The target is a zinc-finger from Geodermatophilus: MSAPTVAATVVAARSRAHGPTTALWHAVSLHRPTAEVDGACELTLCGSLARIDVDQPWPTPARDVCPACVVLTR

The starting antibody Fv, with its heavy chain (HC) and light chain (LC) each numbered sequentially, is: VH: EVQLQQSGAELVRPGASVKLSCKASGYTGTDIEFHWVKQTPVHGLEWIGAIDLGGDHIVYNQKFKGKATLTADISSTTAYMELRSLTSEDSAVYFCISFGDGDPINYWGQGTTLTVSS VL: DIVMTQSPSSLAVSAGEKVTLSCKSSQSLAVGTSPYNPFAWYQQKPGLSPTLLIYWASVRNSGVPDRFTGSGSGTDFTLTITSVQAEDLAVYYCKQNLNLVTFGGGTKLEIK

In silico complex, binder last:
Amino acid sequence: MSAPTVAATVVAARSRAHGPTTALWHAVSLHRPTAEVDGACELTLCGSLARIDVDQPWPTPARDVCPACVVLTR
Amino acid sequence: EVQLQQSGAELVRPGASVKLSCKASGYTGTDIEFHWVKQTPVHGLEWIGAIDLGGDHIVYNQKFKGKATLTADISSTTAYMELRSLTSEDSAVYFCISFGDGDPINYWGQGTTLTVSS
Amino acid sequence: DIVMTQSPSSLAVSAGEKVTLSCKSSQSLAVGTSPYNPFAWYQQKPGLSPTLLIYWASVRNSGVPDRFTGSGSGTDFTLTITSVQAEDLAVYYCKQNLNLVTFGGGTKLEIK
Repeated sequence: MSAPTVAATVVAARSRAHGPTTALWHAVSLHRPTAEVDGACELTLCGSLARIDVDQPWPTPARDVCPACVVLTR
Repeated sequence: EVQLQQSGAELVRPGASVKLSCKASGYTGTDIEFHWVKQTPVHGLEWIGAIDLGGDHIVYNQKFKGKATLTADISSTTAYMELRSLTSEDSAVYFCISFGDGDPINYWGQGTTLTVSS
Repeated sequence: DIVMTQSPSSLAVSAGEKVTLSCKSSQSLAVGTSPYNPFAWYQQKPGLSPTLLIYWASVRNSGVPDRFTGSGSGTDFTLTITSVQAEDLAVYYCKQNLNLVTFGGGTKLEIK
């Protein structure tokens, strides 16, 4: 009997705006329990750096959403 | 189109530190994240970590924590990587990489050759 | 860590031949039901920086010739070159970015 594998969970994370750029919502595939990672800086599915927000759903209804993360999670 | 210009080749002695730079130009309307990759004949391509332009968000490959320190300067659009306590194992070509459409590891700098030699 | 294993490590073929390069990941790269995976192929010609060929496992980057085709999902990925040209002499790397970033060991392609 093999050890159980933690199922990957997709969560939302917010990037930071820099100058003319816009902060976006991104997807992160978690490989740790969600409770341990709220507010953590993670590498998103599109390779951006963003902080996890466990209260924001993914998929997100927000307008400022990363198109690549949408494609990778549709 | 983003272009990345890396600092020139370095020849250093064991035990020293070195700071490599990567200047970005040509970006418009998107976040810039800088990724760093080490290339050696033995290990191929190894991802070191990434930092955003503001320097607020940093993620490291665990293997390189303690060896590499990433910083960035928003005013000059330049990322830096400092490598400390150099040994011959640190001799490599180091690339900085920036986000492009479709994949975060799309626009590669020209590489910086670091040689650590007695 | 997700380990990426490429095969073969090297091969030599004649121009015009079809080649198939394999990359296998130690864990599935699938995200939900998406047909796209956080997986890419890179080409590094001698003396140059790597360049992106294929992203999301199957999408050609701008300017990449149609003879390059990426396919596969989950744990098994393939790069196919349908009529190899002399200019395709390079090392080819696969890469995952589902969990951090790891590259495969590379496949060296030579043209006889």

All structures and binding outcomes here are predictions, with no measured affinities behind them.

HC G29L, in CDR-H1, is favored by the calculation. The glycine has no steady contact with the target, whereas the leucine rests against target Thr21, probably providing nonpolar surface for the threonine methyl group. HC Asp31 also gains contact with target Ala17, and HC Phe99 with target Gly47 and Ser48. This variant becomes the template.

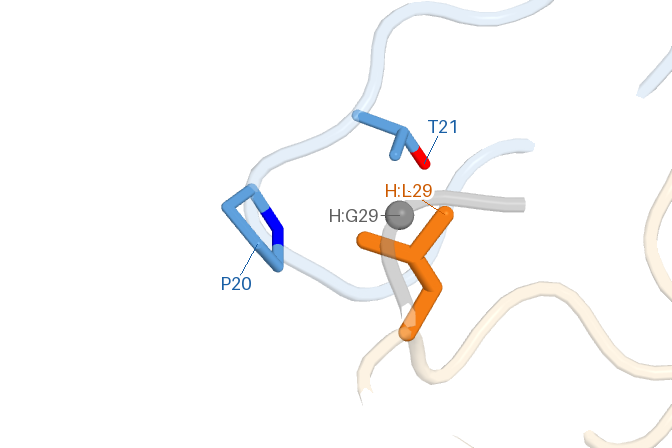
HC G29L beside target Pro20 and Thr21, with the old side chain in gray, the new one in orange and target residues in blue. Throughout, dashed lines are the polar contacts of just the one model drawn; only those that persist from model to model count as bonds in the text.

With HC L29Y/I58S/G102E, computed binding goes down. HC Tyr29 only grazes target Thr21, and CDR-H2 position 58 stays peripheral. In CDR-H3, the backbone hydrogen bond from HC Gly102 to target Ser48 disappears, and the glutamate finds no real partner. Either loss could matter, and the template is unchanged.

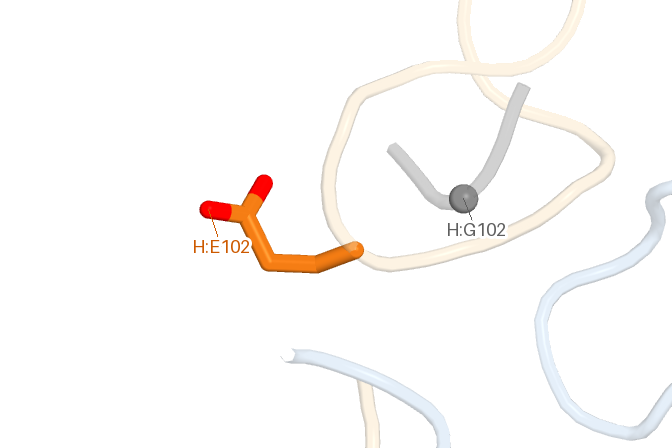
HC G102E, with the old binder laid onto the new pose and no target residue close enough to draw.

HC D31N leaves computed binding about level. The aspartate touches target Ala17 and Thr21 and hydrogen-bonds to Thr21 and the His18 backbone, while the asparagine bonds to the target Arg16 backbone instead. A negative charge seems dispensable here, but the mutation is not adopted.

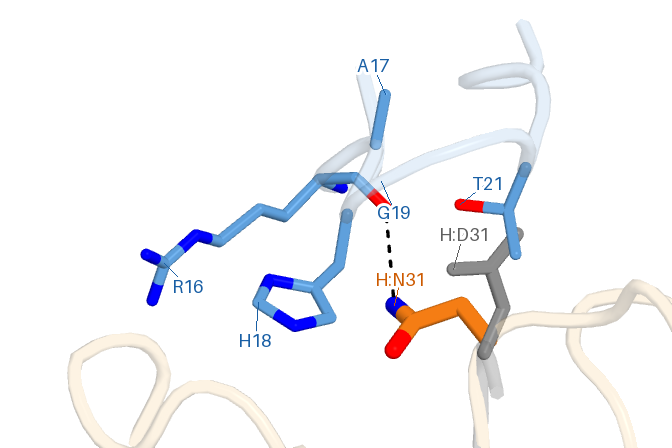
HC D31N with target Arg16, Ala17, His18, Gly19 and Thr21.

LC S34L, in CDR-L1, underperforms the template in silico. The serine hydrogen-bonds to the backbone of target Val71 and lies against Leu72, Thr73 and Arg74. Leucine, which has no hydroxyl, retains only the Arg74 contacts, including a bond between backbones. HC contacts with target Ala17, His18 and Thr21 also lapse, so the cause need not be local.

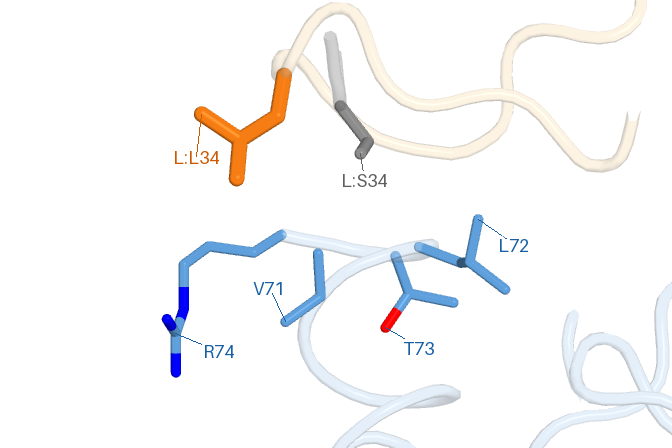
LC S34L with target Val71, Leu72, Thr73 and Arg74.

The calculation disfavors LC N99T, in CDR-L3. Both side chains touch target His31, so the local contacts do not explain the result. Elsewhere, the HC gains contact with target His18 and Leu49 but loses it with Ser15, Ala17 and Thr21. The template keeps LC Asn99.

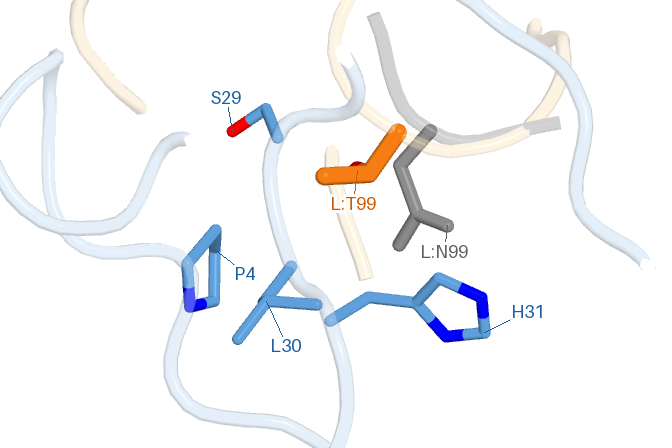
LC N99T with target Pro4, Ser29, Leu30 and His31.

The variant combining HC L29F with LC S34N is less likely to bind, by the model. Like tyrosine, phenylalanine scarcely reaches target Thr21, suggesting that a ring fits there less well than leucine. LC Asn34 preserves the hydrogen bond to the target Val71 backbone but no longer lies against Leu72 and Thr73. The two effects cannot be separated, and neither mutation is kept.

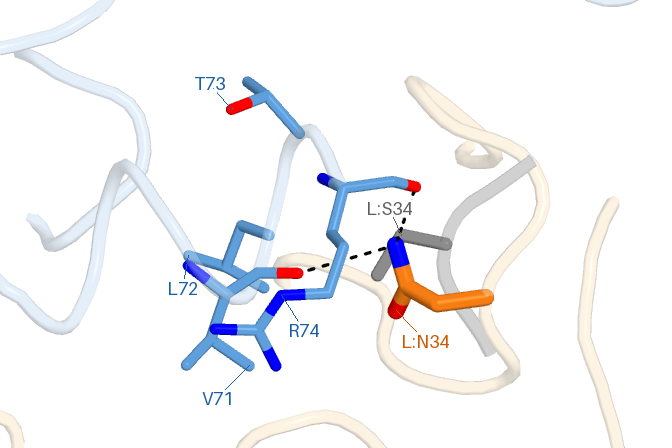
LC S34N with target Val71, Leu72, Thr73 and Arg74.

Computed binding falls with LC V31Y/Y36H, both in CDR-L1. LC Val31 sits against target Leu45 and Thr73, and the larger tyrosine trades Leu45 for Val10. LC His36 still meets target Val71 but lacks the original tyrosine's contact with Arg74. Poorer nonpolar packing may contribute, though several CDR-H1 contacts also vanish. The template stands.

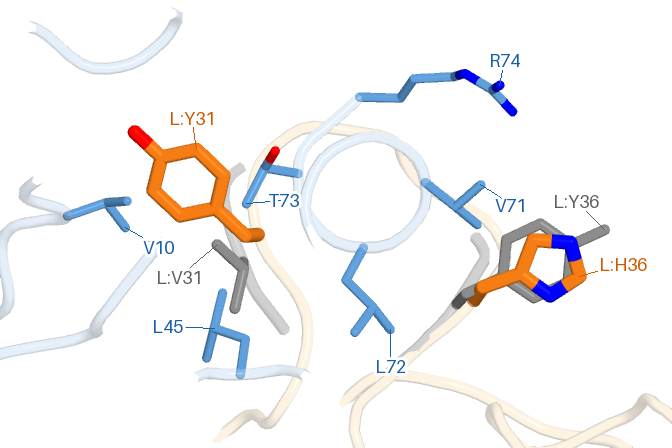
LC V31Y/Y36H with target Val10, Leu45, Val71, Leu72, Thr73 and Arg74.

HC A50V/I51L, in CDR-H2, is strongly disfavored by the calculation. Position 50 touches target Leu49 as either alanine or valine, and position 51 remains marginal. However, HC His35 loses its hydrogen bond to the target Gly47 backbone. One interpretation is that added bulk at 50 or altered branching at 51 disturbs a tight central fit. The pair is discarded.

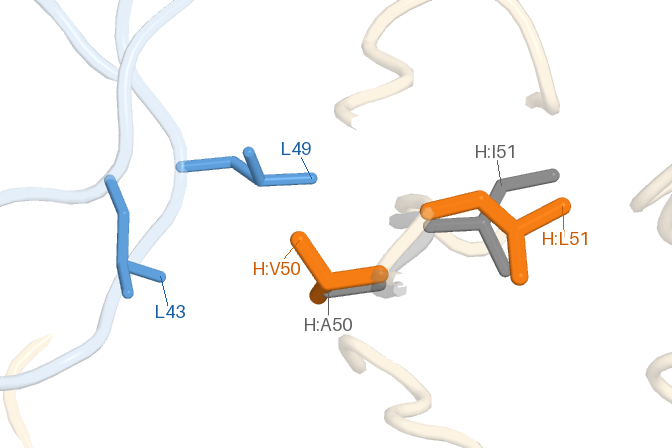
HC A50V/I51L with target Leu43 and Leu49.

LC V31I/Y36W underperforms in silico and is not retained. Isoleucine preserves the contacts with target Leu45 and Thr73, while tryptophan, like histidine, meets Val71 but not Arg74. HC Asp56 also loses its packing against target Arg16. Tyrosine may suit LC position 36 best, although both replacements are paired with a change at 31.

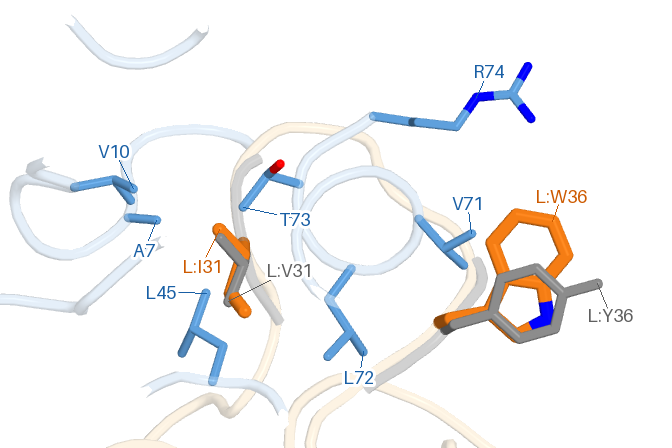
LC V31I/Y36W with target Ala7, Val10, Leu45, Val71, Leu72, Thr73 and Arg74.

With HC H57D/F99K, computed binding goes up. In CDR-H2, Asp57 retains the histidine's contacts with target Arg16, Cys41, Leu49 and Arg51, gives up Ser15, and adds a salt bridge to Arg51. In CDR-H3, Lys99 stays against target Gly47 and hydrogen-bonds to Ser48, which the phenylalanine only touched. HC Glu33 and Asp52 gain hydrogen bonds to target Ser48 and His18, respectively. Better matching of charged and polar groups plausibly explains the gain, and both mutations enter the template.

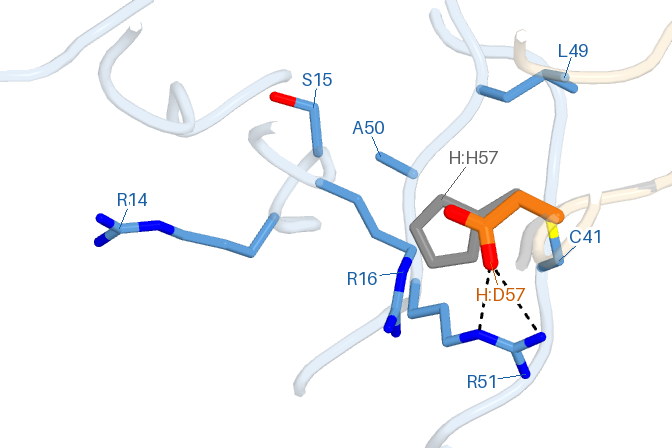
HC H57D with target Arg14, Ser15, Arg16, Cys41, Leu49, Ala50 and Arg51.

The calculation disfavors HC I51Y/D52A/D56L, and the template is retained. HC position 51 remains marginal, and Ala52 exchanges the hydrogen bond to target His18 for contact with Leu49. HC Leu56 has no steady partner, whereas the aspartate touched target Arg16 and bonded through its backbone to Arg51. Removing acidic groups beside these arginines and the histidine is a likely cost.

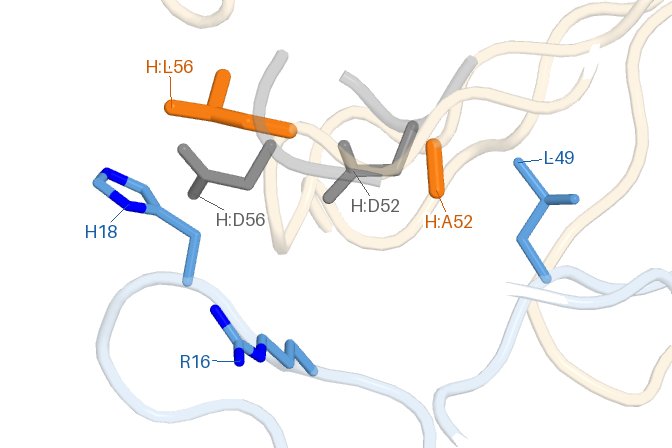
HC D52A/D56L with target Arg16, His18 and Leu49.

LC N37Q makes no clear difference to computed binding and is not adopted. Both amides only brush target Leu72, consistent with a CDR-L1 position at the edge of the interface.

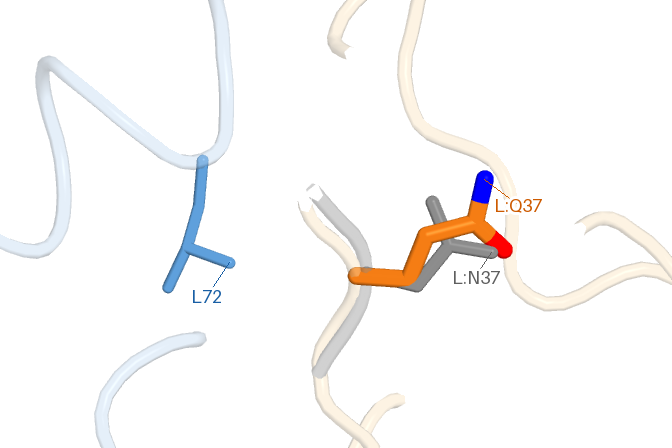
LC N37Q beside target Leu72.

By the model, HC K99S/P104D is less likely to bind. Serine appears too short to maintain the lysine's contact with target Gly47 and hydrogen bond to Ser48. HC Asp104 only skims target Cys46, in place of a proline with no steady contact. HC Asp101 also loses hydrogen bonds to target Ser15 and His26, suggesting a wider disturbance of CDR-H3. Neither mutation is carried forward.

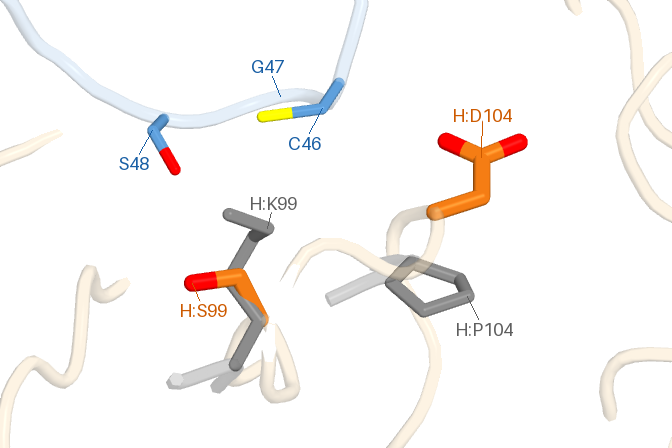
HC K99S/P104D with target Cys46, Gly47 and Ser48.

LC T33Y/S34W performs about as well as the template in silico, and is not adopted. Both aromatic residues hydrogen-bond to target Arg74 backbone to backbone, and the tryptophan also lies against it. The serine's contacts with target Val71, Leu72 and Thr73 are lost, so these cannot be essential in every context. Backbone bonding and the larger side chains may compensate.

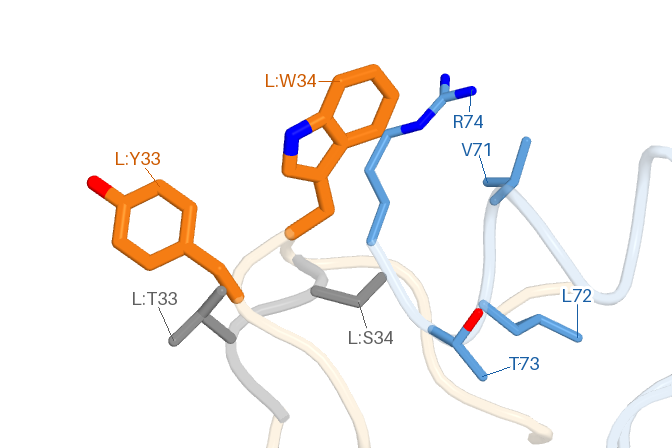
LC T33Y/S34W with target Val71, Leu72, Thr73 and Arg74.

HC D31N/G100L together with LC N37Q outperforms the template in silico. HC Asn31 settles against target Thr21, which the aspartate hardly touches in this template, while HC Leu29 loses that contact. HC position 100, in CDR-H3, stays at the fringe of target Ser48, as LC position 37 does at Leu72. The contacts do not readily explain the gain. HC D31N and LC N37Q were each neutral alone, the former in an earlier template, so HC G100L or the combination may be responsible. All three are carried forward.

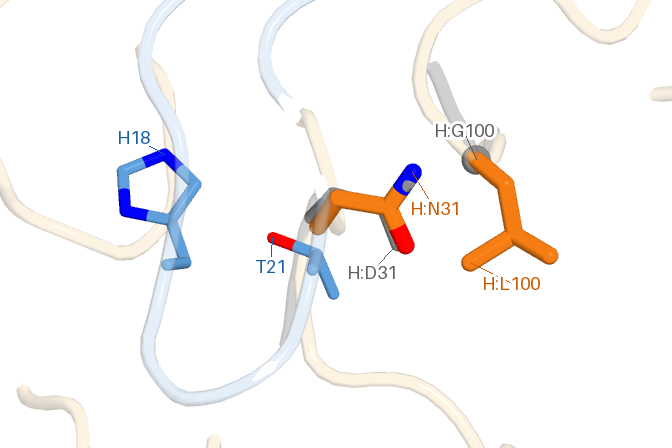
HC D31N/G100L with target His18 and Thr21.

HC E33Q, in CDR-H1, leaves computed binding essentially unchanged. Glutamine keeps the glutamate's packing against target Ser48 and Leu49 and its hydrogen bond to the Leu49 backbone, but loses the bond to Ser48. HC Asp57 gains a salt bridge to target Arg16. Length and polarity may matter more than charge at position 33, and the template keeps glutamate.

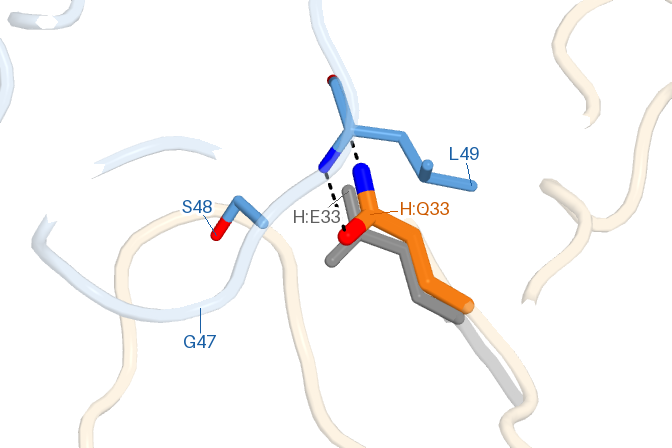
HC E33Q with target Gly47, Ser48 and Leu49.

The best design carries HC G29L/D31N/H57D/F99K/G100L and LC N37Q. The calculation favors it by a wide margin over the starting Fv, and its interface is predicted with confidence. Its sequence is: VH: EVQLQQSGAELVRPGASVKLSCKASGYTLTNIEFHWVKQTPVHGLEWIGAIDLGGDDIVYNQKFKGKATLTADISSTTAYMELRSLTSEDSAVYFCISKLDGDPINYWGQGTTLTVSS VL: DIVMTQSPSSLAVSAGEKVTLSCKSSQSLAVGTSPYQPFAWYQQKPGLSPTLLIYWASVRNSGVPDRFTGSGSGTDFTLTITSVQAEDLAVYYCKQNLNLVTFGGGTKLEIK

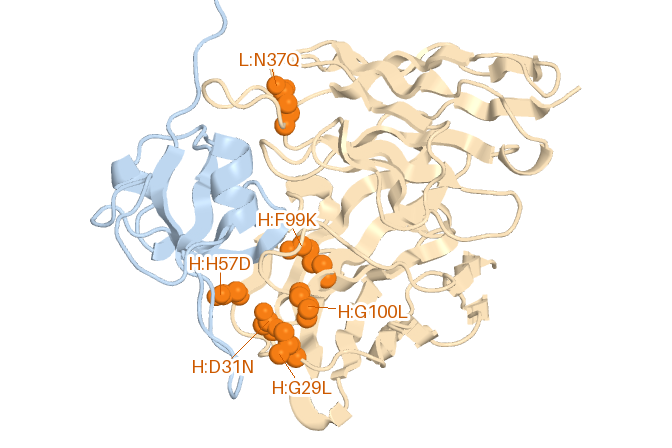
The final complex, with the target in pale blue, the binder in pale orange and side chains that differ from the start as orange spheres.

Against this target, the predictions favor an acidic CDR-H2, with HC Asp56 and Asp57 pairing with target Arg16 and Arg51, and HC Asp52 bonding to His18. Around target Gly47 and Ser48, they favor hydrogen-bonding partners: HC His35, Lys99, Asp101, the Gly102 backbone, and glutamate or glutamine at 33. Target Leu49 is met by the compact nonpolar HC Ala50 and Val59. Near target Thr21, the favored design has HC Leu29 and Asn31, though only the asparagine remains in contact.

On the LC, the predictions favor retaining Val31 against target Leu45 and Thr73, Tyr36 and Trp56 against the helix bearing Val71, and Leu98 and Asn99 beside His31. LC positions 33 and 34 bond to the target Arg74 backbone and accept either the original small hydroxyl residues or the tyrosine and tryptophan pair.

The calculation weighs most heavily against HC A50V/I51L. It also disfavors LC S34L and LC N99T individually. With less certainty, because these changes come in combinations, it argues against aromatics at HC 29, nonpolar replacements for the CDR-H2 aspartates, a short side chain at HC 99, and replacing HC Gly102 or LC Tyr36.